A proline sits midway along the loop that links two helical stretches of this site on a Paenibacillaceae 5'-deoxynucleotidase. A 67-residue minibinder lays two helices across that surface. Every structure and binding outcome here is computed, and none is measured.

Target sequence: MNYHFSAYLYRLQYIQRWSLMRSTSPENVAEHSYHVALLAHMLCHIGNVYFGRQLNADRAASLALFHDAAEVFTGDIATPVKHNNPRLLGSFREMEQIAAERLAGMVPPELQAVYGPLLHPDAADEQESELLLYVKAADRLDAYLKCTREVAAGNREFAAAKEQTLAKIRQMKLAEADYFLENMAPSFEMSLDELSADDEGGSNPAGTADGNDGGRPE

Starting binder: HDDDDAENAAELAEYRDALRQANERKDWYERHGDPDDPYDNRLLELVLEIIEIAEEEIAELEAEEDQ

In silico complex, binder last:
């Protein structure tokens, strides 16, 4: 008997995001999930280091890694939530719940206590709910960073989406997300050559060296 | 004005994309779903609801354009 959970998760790479947009570089759900896990981990540590939080960053990264796993069954169907359609939202929410339950059933029974909560987090759990706020912020940040990279590549198709995603992040009023936007997000507008040049001349004048630092590998 | 026109066009495009993707999901479940599996049956049922709602909303928005 085979448990198909992992094989289904690997199929996330075949689900394309931004289906209405002409992307310079296509994005799939698997790479999006990695990006959101990376960002959620970083946002939690920004909170811990700079804002006095006590967040489990590793748990947030795990929650982020699985946050779109249900899309293996639902696809990345655009949600008309911004147009306030309660019937459609209800159907989407139930689809996501059923898909998550189906996936959890594909895990060996002895592992379901581990993966069940990752696939369908308990909103009543205060610690999980707090971390899910950071996962949501990371998700919105990843969308903004995608738009930023497309616009920087000359793709005007993403210009309005860039402004819309930024506004959604600002509306969260999350200090950690604002910190990322101010201190880290600008690098996503730079070419590799610009990053390399700025890294040598960065904000550390005492560390300026005329030597080859080995270049940055791609 | 321009923002209202862009929002209306975006809304119609979003419903058309939801319809397109829901039809792809419908096709997948009709070809590959297990008719005895309650999860596959309920997921297909929900996909059919999404198609119906999206078709209704598209028709309403297109009728408004003819006004």
């Amino acid at each position: 008997m085979n448990y198909h959970f992992s094989a289904y998760l690997y199929r996330l790479q075949y689900i394309q995001r931004w289906s209405l947009m002409r992307s310079t570089s296509p994005e799939n759900v698997a790479e999006h999930s990695y990006h959101v896990a990376l960002l959620a981990h970083m946002l939690c540590h920004i909170g811990n280091v700079y804002f006095g939080r006590q967040l489990n960053a590793d748990r947030a990264a795990s929650l982020a890694l699985f946050h779109d796993a249900a899309e293996v069954f639902t696809g990345d169907i655009a949600t008309p939530v911004k147009h306030n359609n309660p019937r459609l939202l209800g159907s989407f929410r139930e689809m996501e719940q059923i898909a998550a339950e189906r996936l959890a059933g594909m895990v060996p029974p002895e592992l379901q206590a581990v993966y069940g909560p990752l696939l369908h987090p308990d909103a009543a759990d205060e610690q999980e709910s707090e971390l899910l706020l950071y996962v949501k912020a990371a998700d919105r940040l990843d969308a903004y960073l995608k738009c930023t990279r497309e616009v920087a590549a000359g793709n005007r198709e993403f210009a309005a989406a860039k402004e819309q995603t930024l506004a959604k992040i600002r509306q969260m009023k999350l200090a950690e997300a604002d910190y990322f936007l101010e201190n880290m997000a600008p690098s996503f507008e730079m070419s590799l050559d610009e990053l390399s040049a700025d890294d040598e001349g960065g904000s550390n004048p005492a560390g300026t060296a005329d030597g080859n630092d080995g270049g940055r590998p791609e | 004005h321009d923002d209202d026109d862009a929002e209306n066009a975006a809304e119609l495009a979003e419903y058309r994309d939801a319809l397109r993707q829901a039809n792809e999901r419908k096709d997948w479940y009709e070809r590959h779903g297990d008719p005895d599996d309650p999860y596959d049956n309920r997921l297909l049922e929900l996909v059919l609801e999404i198609i119906e709602i999206a078709e209704e909303e598209i028709a309403e928005l297109e009728a408004e354009e003819d006004q």

The binder's first helix follows the target loop around that proline, P80, while its second runs along the target helix from R87 to R102. Each variant mutates the incumbent, the best binder so far.

Is R42N/E49L a gain, a loss or a wash? A predicted loss. On the binder's second helix, N42 still touches target I98 but lacks arginine's salt bridge to E94, and L49 cannot hydrogen-bond to target S91 as glutamate does. Either missing polar link could be responsible.

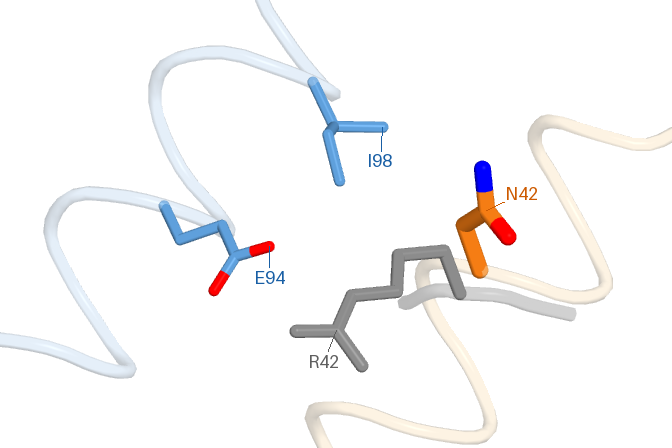
R42N beside target E94 and I98, with the old side chain gray, the new one orange and the target blue. Only one of the repeated predictions is pictured each time, with dashes for its possible hydrogen bonds; the description keeps to bonds found in a majority of the models.

Could L46K/E49L weaken the interaction? Unlikely; it should stay similar, so the incumbent stays. The bond to target S91 goes again, but K46, also on the second helix, keeps contact with target M95 and forms a salt bridge to E94, while binder R42 switches to target E101. The added charge pairing may offset what is lost.

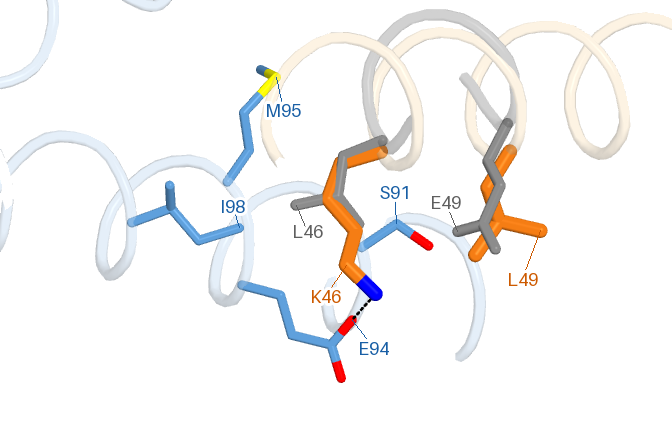
L46K/E49L with target S91, E94, M95 and I98.

Does R25I/D40L improve recognition of the target? No, predicted recognition worsens. On the first helix, I25 still rests against target T74. On the second, L40 gives up aspartate's salt bridge and only grazes target R102. That lost charge pair is a plausible cause, though neither mutation is tested alone.

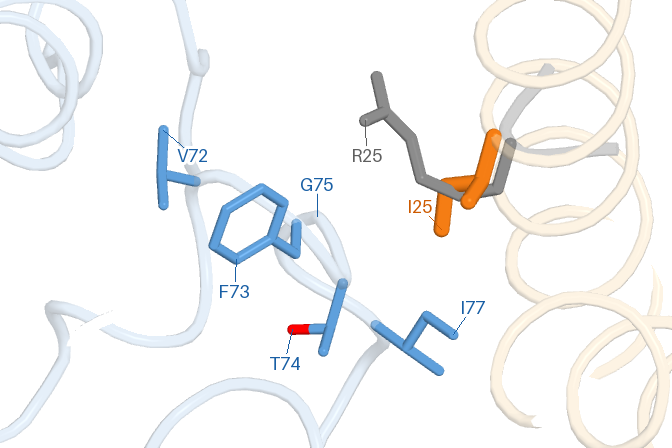
R25I near target F73, T74 and I77.

Is E14W/D37Q at least as good as the incumbent? Yes, it is predicted to match it, though without replacing it. The first helix's W14 leaves target K82 and H83 for I77, A78, P80 and L88, and Q37 in the binder's loop leans more fully on target R102. Nonpolar contact may be compensating for lost polar bonds.

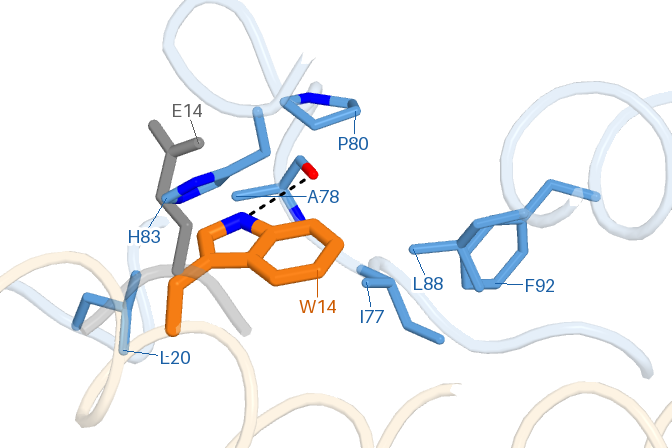
E14W among target I77, A78, P80 and L88.

Does Y15W/L43V compromise binding? Yes, modelled binding suffers. W15 on the first helix keeps target L88 but loses tyrosine's hydrogen bond to N85, while the shorter V43 on the second no longer reaches target M95. Binder Y29 also loses its bond to target F73, so the damage may be spread out.

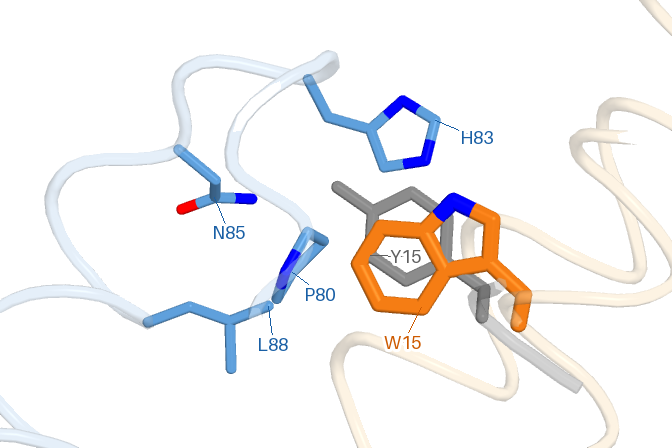
Y15W beside target P80, H83, N85 and L88.

Gain, loss or wash for E14D/A18S? A computed wash, and neither mutation is kept. D14 trades its links to target K82 and H83 for contact with P80 and a bond to the V81 backbone. One turn along, the hydroxyl of S18 bonds to the backbone of target A78. These bonds may balance the losses, which include binder Y15's bond to target N85.

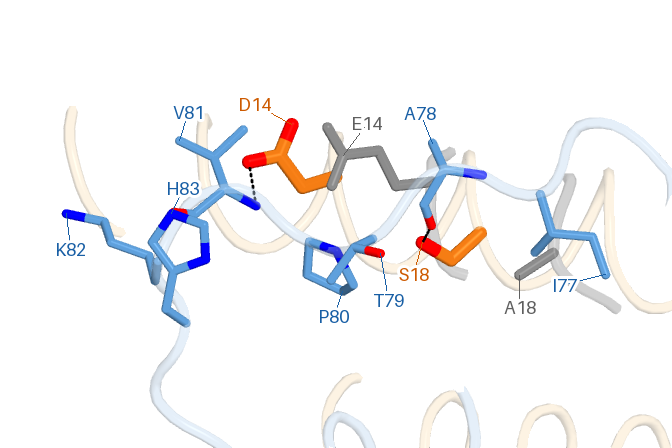
E14D/A18S along the target loop from I77 to H83.

Could Y15L/P38Y weaken the interaction? Unlikely; it is predicted to strengthen it, and this variant becomes the incumbent. L15 exchanges tyrosine's contacts with target N85 and L88 for P80 and H83, whose rings offer a plausible seat for a compact nonpolar side chain. Position 38, on the binder's second helix, makes no lasting target contact before or after, but removing its proline could affect the helix, so leucine cannot take sole credit.

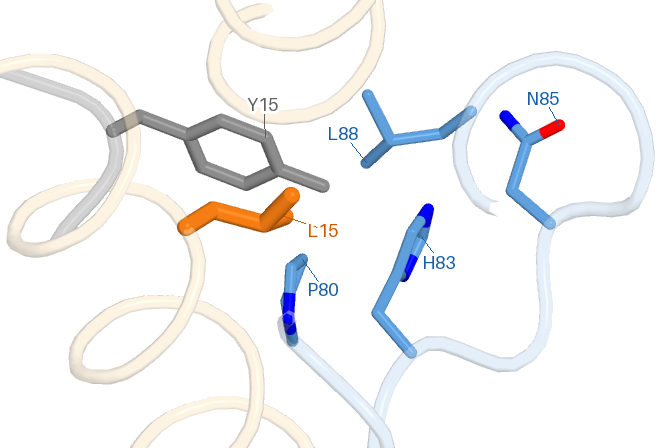
Y15L beside target P80, H83, N85 and L88.

Does R25E/R42E confer better recognition? No, predicted recognition becomes far worse. E25 still touches target T74 and I77 but cannot donate arginine's hydrogen bond to the F73 backbone. E42 loses the salt bridge to target E94 and puts a like charge nearby, where repulsion probably adds to the cost.

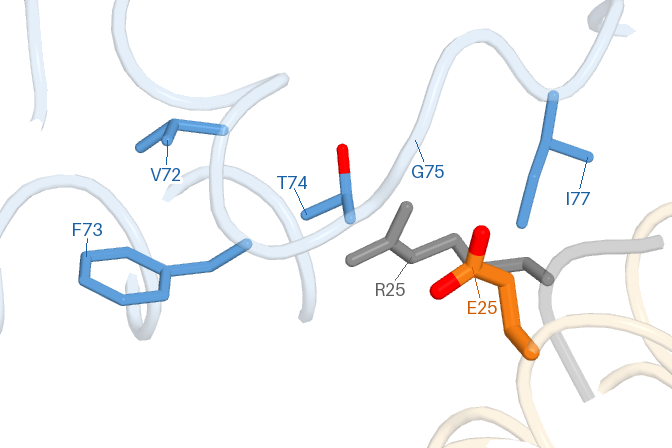
R25E near target F73, T74 and I77.

Does Y39Q/R42W clear the bar set by the incumbent? No, it is predicted to fall far short. In the incumbent's second helix, Y39 lies against target I98 and R102, and R42 pairs with target E94. The variant cannot be placed reliably on the target, so there are no new contacts to explain the result.

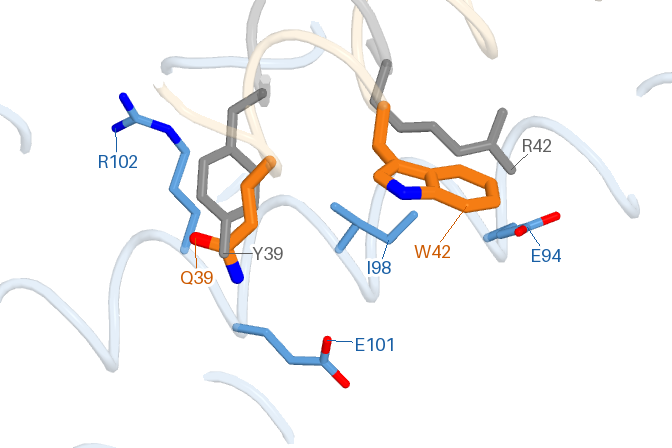
Y39Q/R42W with target E94, I98, E101 and R102.

Is binding compromised by D17L/E24D? It isn't; modelled binding strengthens, and both mutations join the incumbent. On the first helix, D17 has no stable partner in the preceding design, whereas L17 nestles against target L20 and A78. Covering those nonpolar side chains is the likely benefit, and binder L61 also gains contact with target H83. Binder position 24 has no consistent contact either way, though an indirect contribution remains possible.

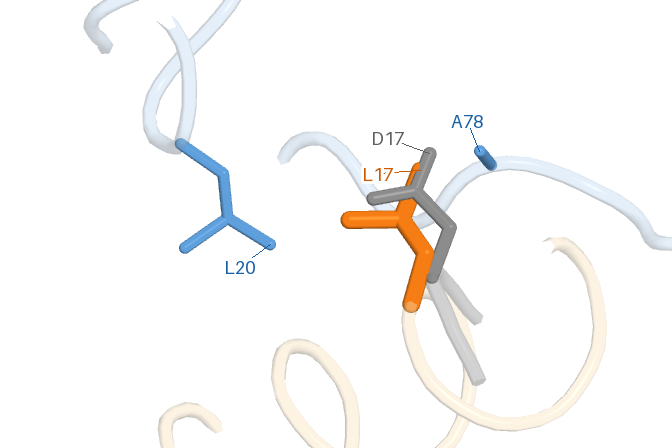
D17L beside target L20 and A78.

Where does E14D/L17D land: gain, loss or wash? A predicted loss. Restoring aspartate at binder position 17 all but removes the contact with target L20 and A78, supporting the case for leucine. Yet D14 also drops glutamate's bonds to the backbone of target V81 and K82. Its earlier tolerance, alongside A18S in a different background, does not clear it here.

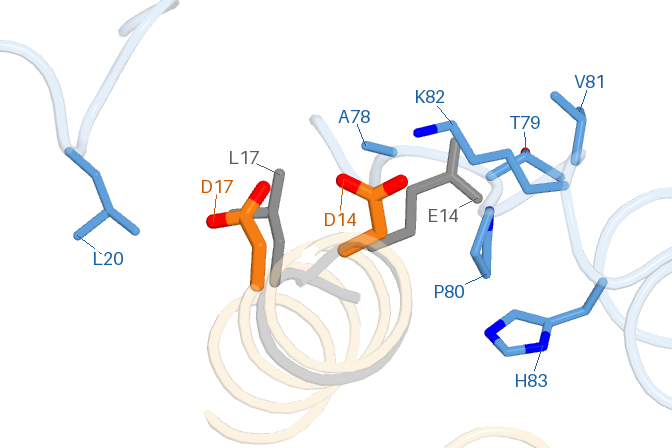
E14D/L17D with target L20, A78, P80, V81 and K82.

Could Q21M/Y29W weaken the interaction? Yes, it is expected to weaken it greatly. Both mutations lie on the first helix. M21 stays against target I77 but cannot reproduce glutamine's hydrogen bonds to the D76 and A78 backbone. W29 touches target F73 and R102 but loses tyrosine's bond to the F73 backbone. Binder E14 loses its backbone bonds too, suggesting a loosened hold along the whole loop.

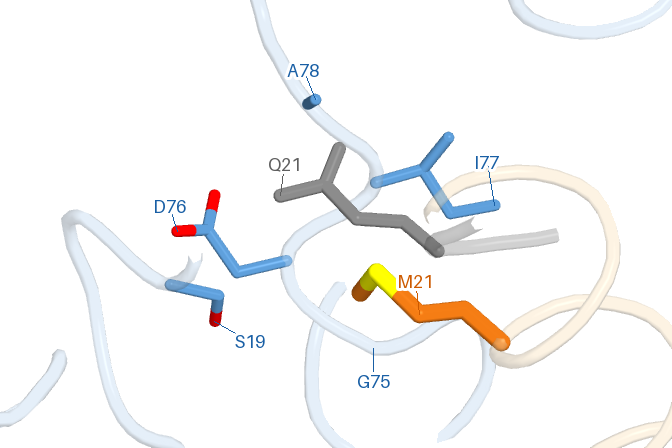
Q21M near target D76, I77 and A78.

Does H1S/Q21T improve recognition? No, computed recognition worsens. T21 retains contact with target I77 and the bond to the A78 backbone but misses D76, probably because threonine is too short to span both. Binder L15 also slips off target P80, and binder E57 off target H83. The binder's first residue has no regular target contact in either form.

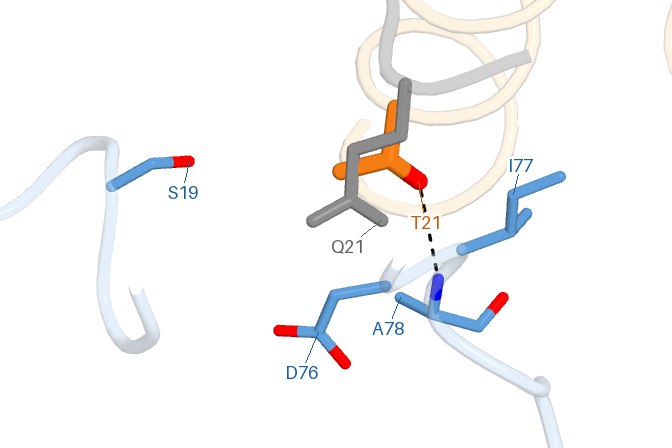
Q21T near target S19, D76, I77 and A78.

Does A10Q/R25Y measure up to the incumbent? No, the prediction puts it far below. Position 10, on the binder's first helix, only brushes the target either way. Y25 bonds to the backbone of target T74 and G75 instead of F73, while binder E14 loses P80 and K82 on the target and meets L20. The new bonds may come at the price of a shifted helix.

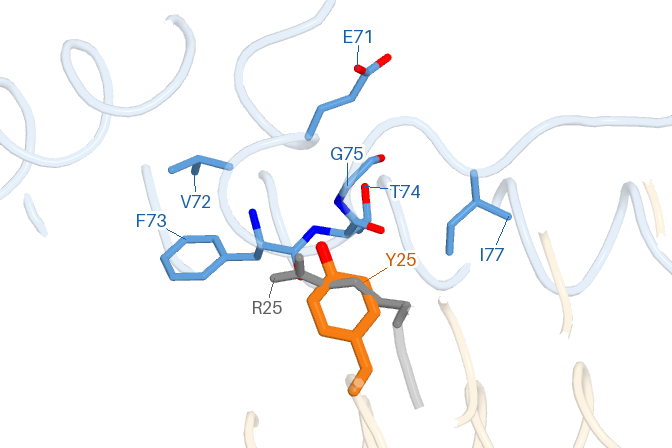
R25Y near target F73, T74, G75 and I77.

Does E14S/I53V compromise binding? Yes, predicted binding is weaker. S14 keeps target P80 and the bond to V81 but no longer reaches K82. On the second helix, V53 still meets target R87 and L88, yet binder E57 and L61 lose target H83. New salt bridges from binder E49 and E52 to target R87 apparently do not make up the difference.

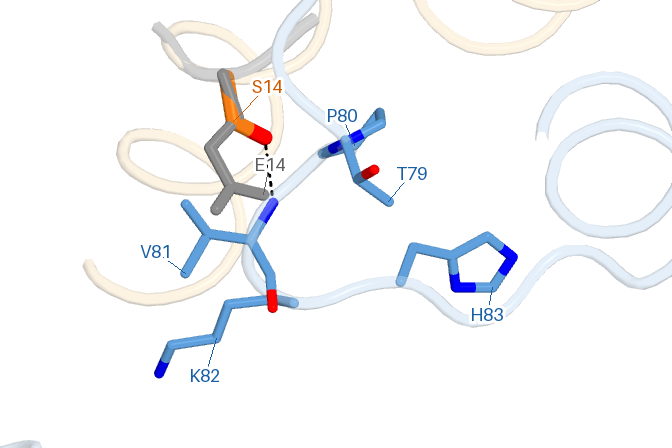
E14S beside target P80, V81, K82 and H83.

The best design overall carries Y15L/D17L/E24D/P38Y. It is predicted to bind far better than the starting design, with a confidently modelled interface.

Final binder: HDDDDAENAAELAELRLALRQANDRKDWYERHGDPDDYYDNRLLELVLEIIEIAEEEIAELEAEEDQ

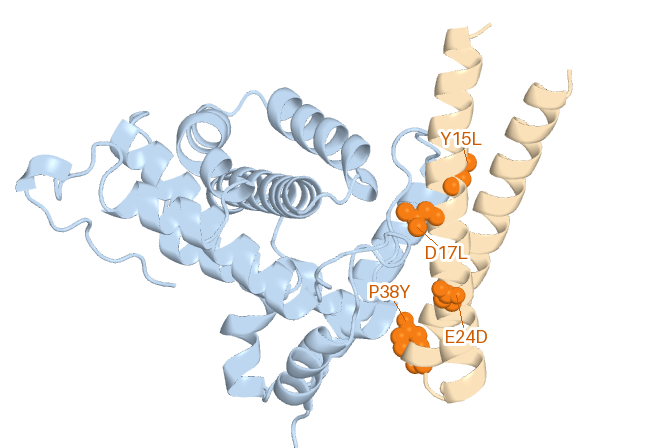
The final complex, with the target pale blue, the binder pale orange and the side chains of Y15L/D17L/E24D/P38Y as orange spheres.

What does this target want from a binder? On the first helix, the predictions favor polar side chains long enough to reach the target's backbone: E14 to target V81 and K82, Q21 to target D76 and A78, and R25 and Y29 to target F73. Among these they favor leucines, L15 against target P80 and H83 and L17 against target L20 and A78.

On the second helix, the favored design keeps a largely nonpolar stripe of Y39, L43, L46, I50 and I53 against target L88, F92, M95 and I98. Complementary charges flank it, with binder D40, R42 and E56 meeting target R102, E94 and R87, respectively.

The predictions argue against reversing the charges of binder R25 and R42, replacing binder Y39 and R42 together, or trading the backbone bonds of binder Q21 and Y29 for nonpolar bulk. Shorter side chains at binder positions 21 and 43 also look risky, while position 14 tolerates change in some combinations. Because the mutations come in pairs, each single-position preference remains an inference.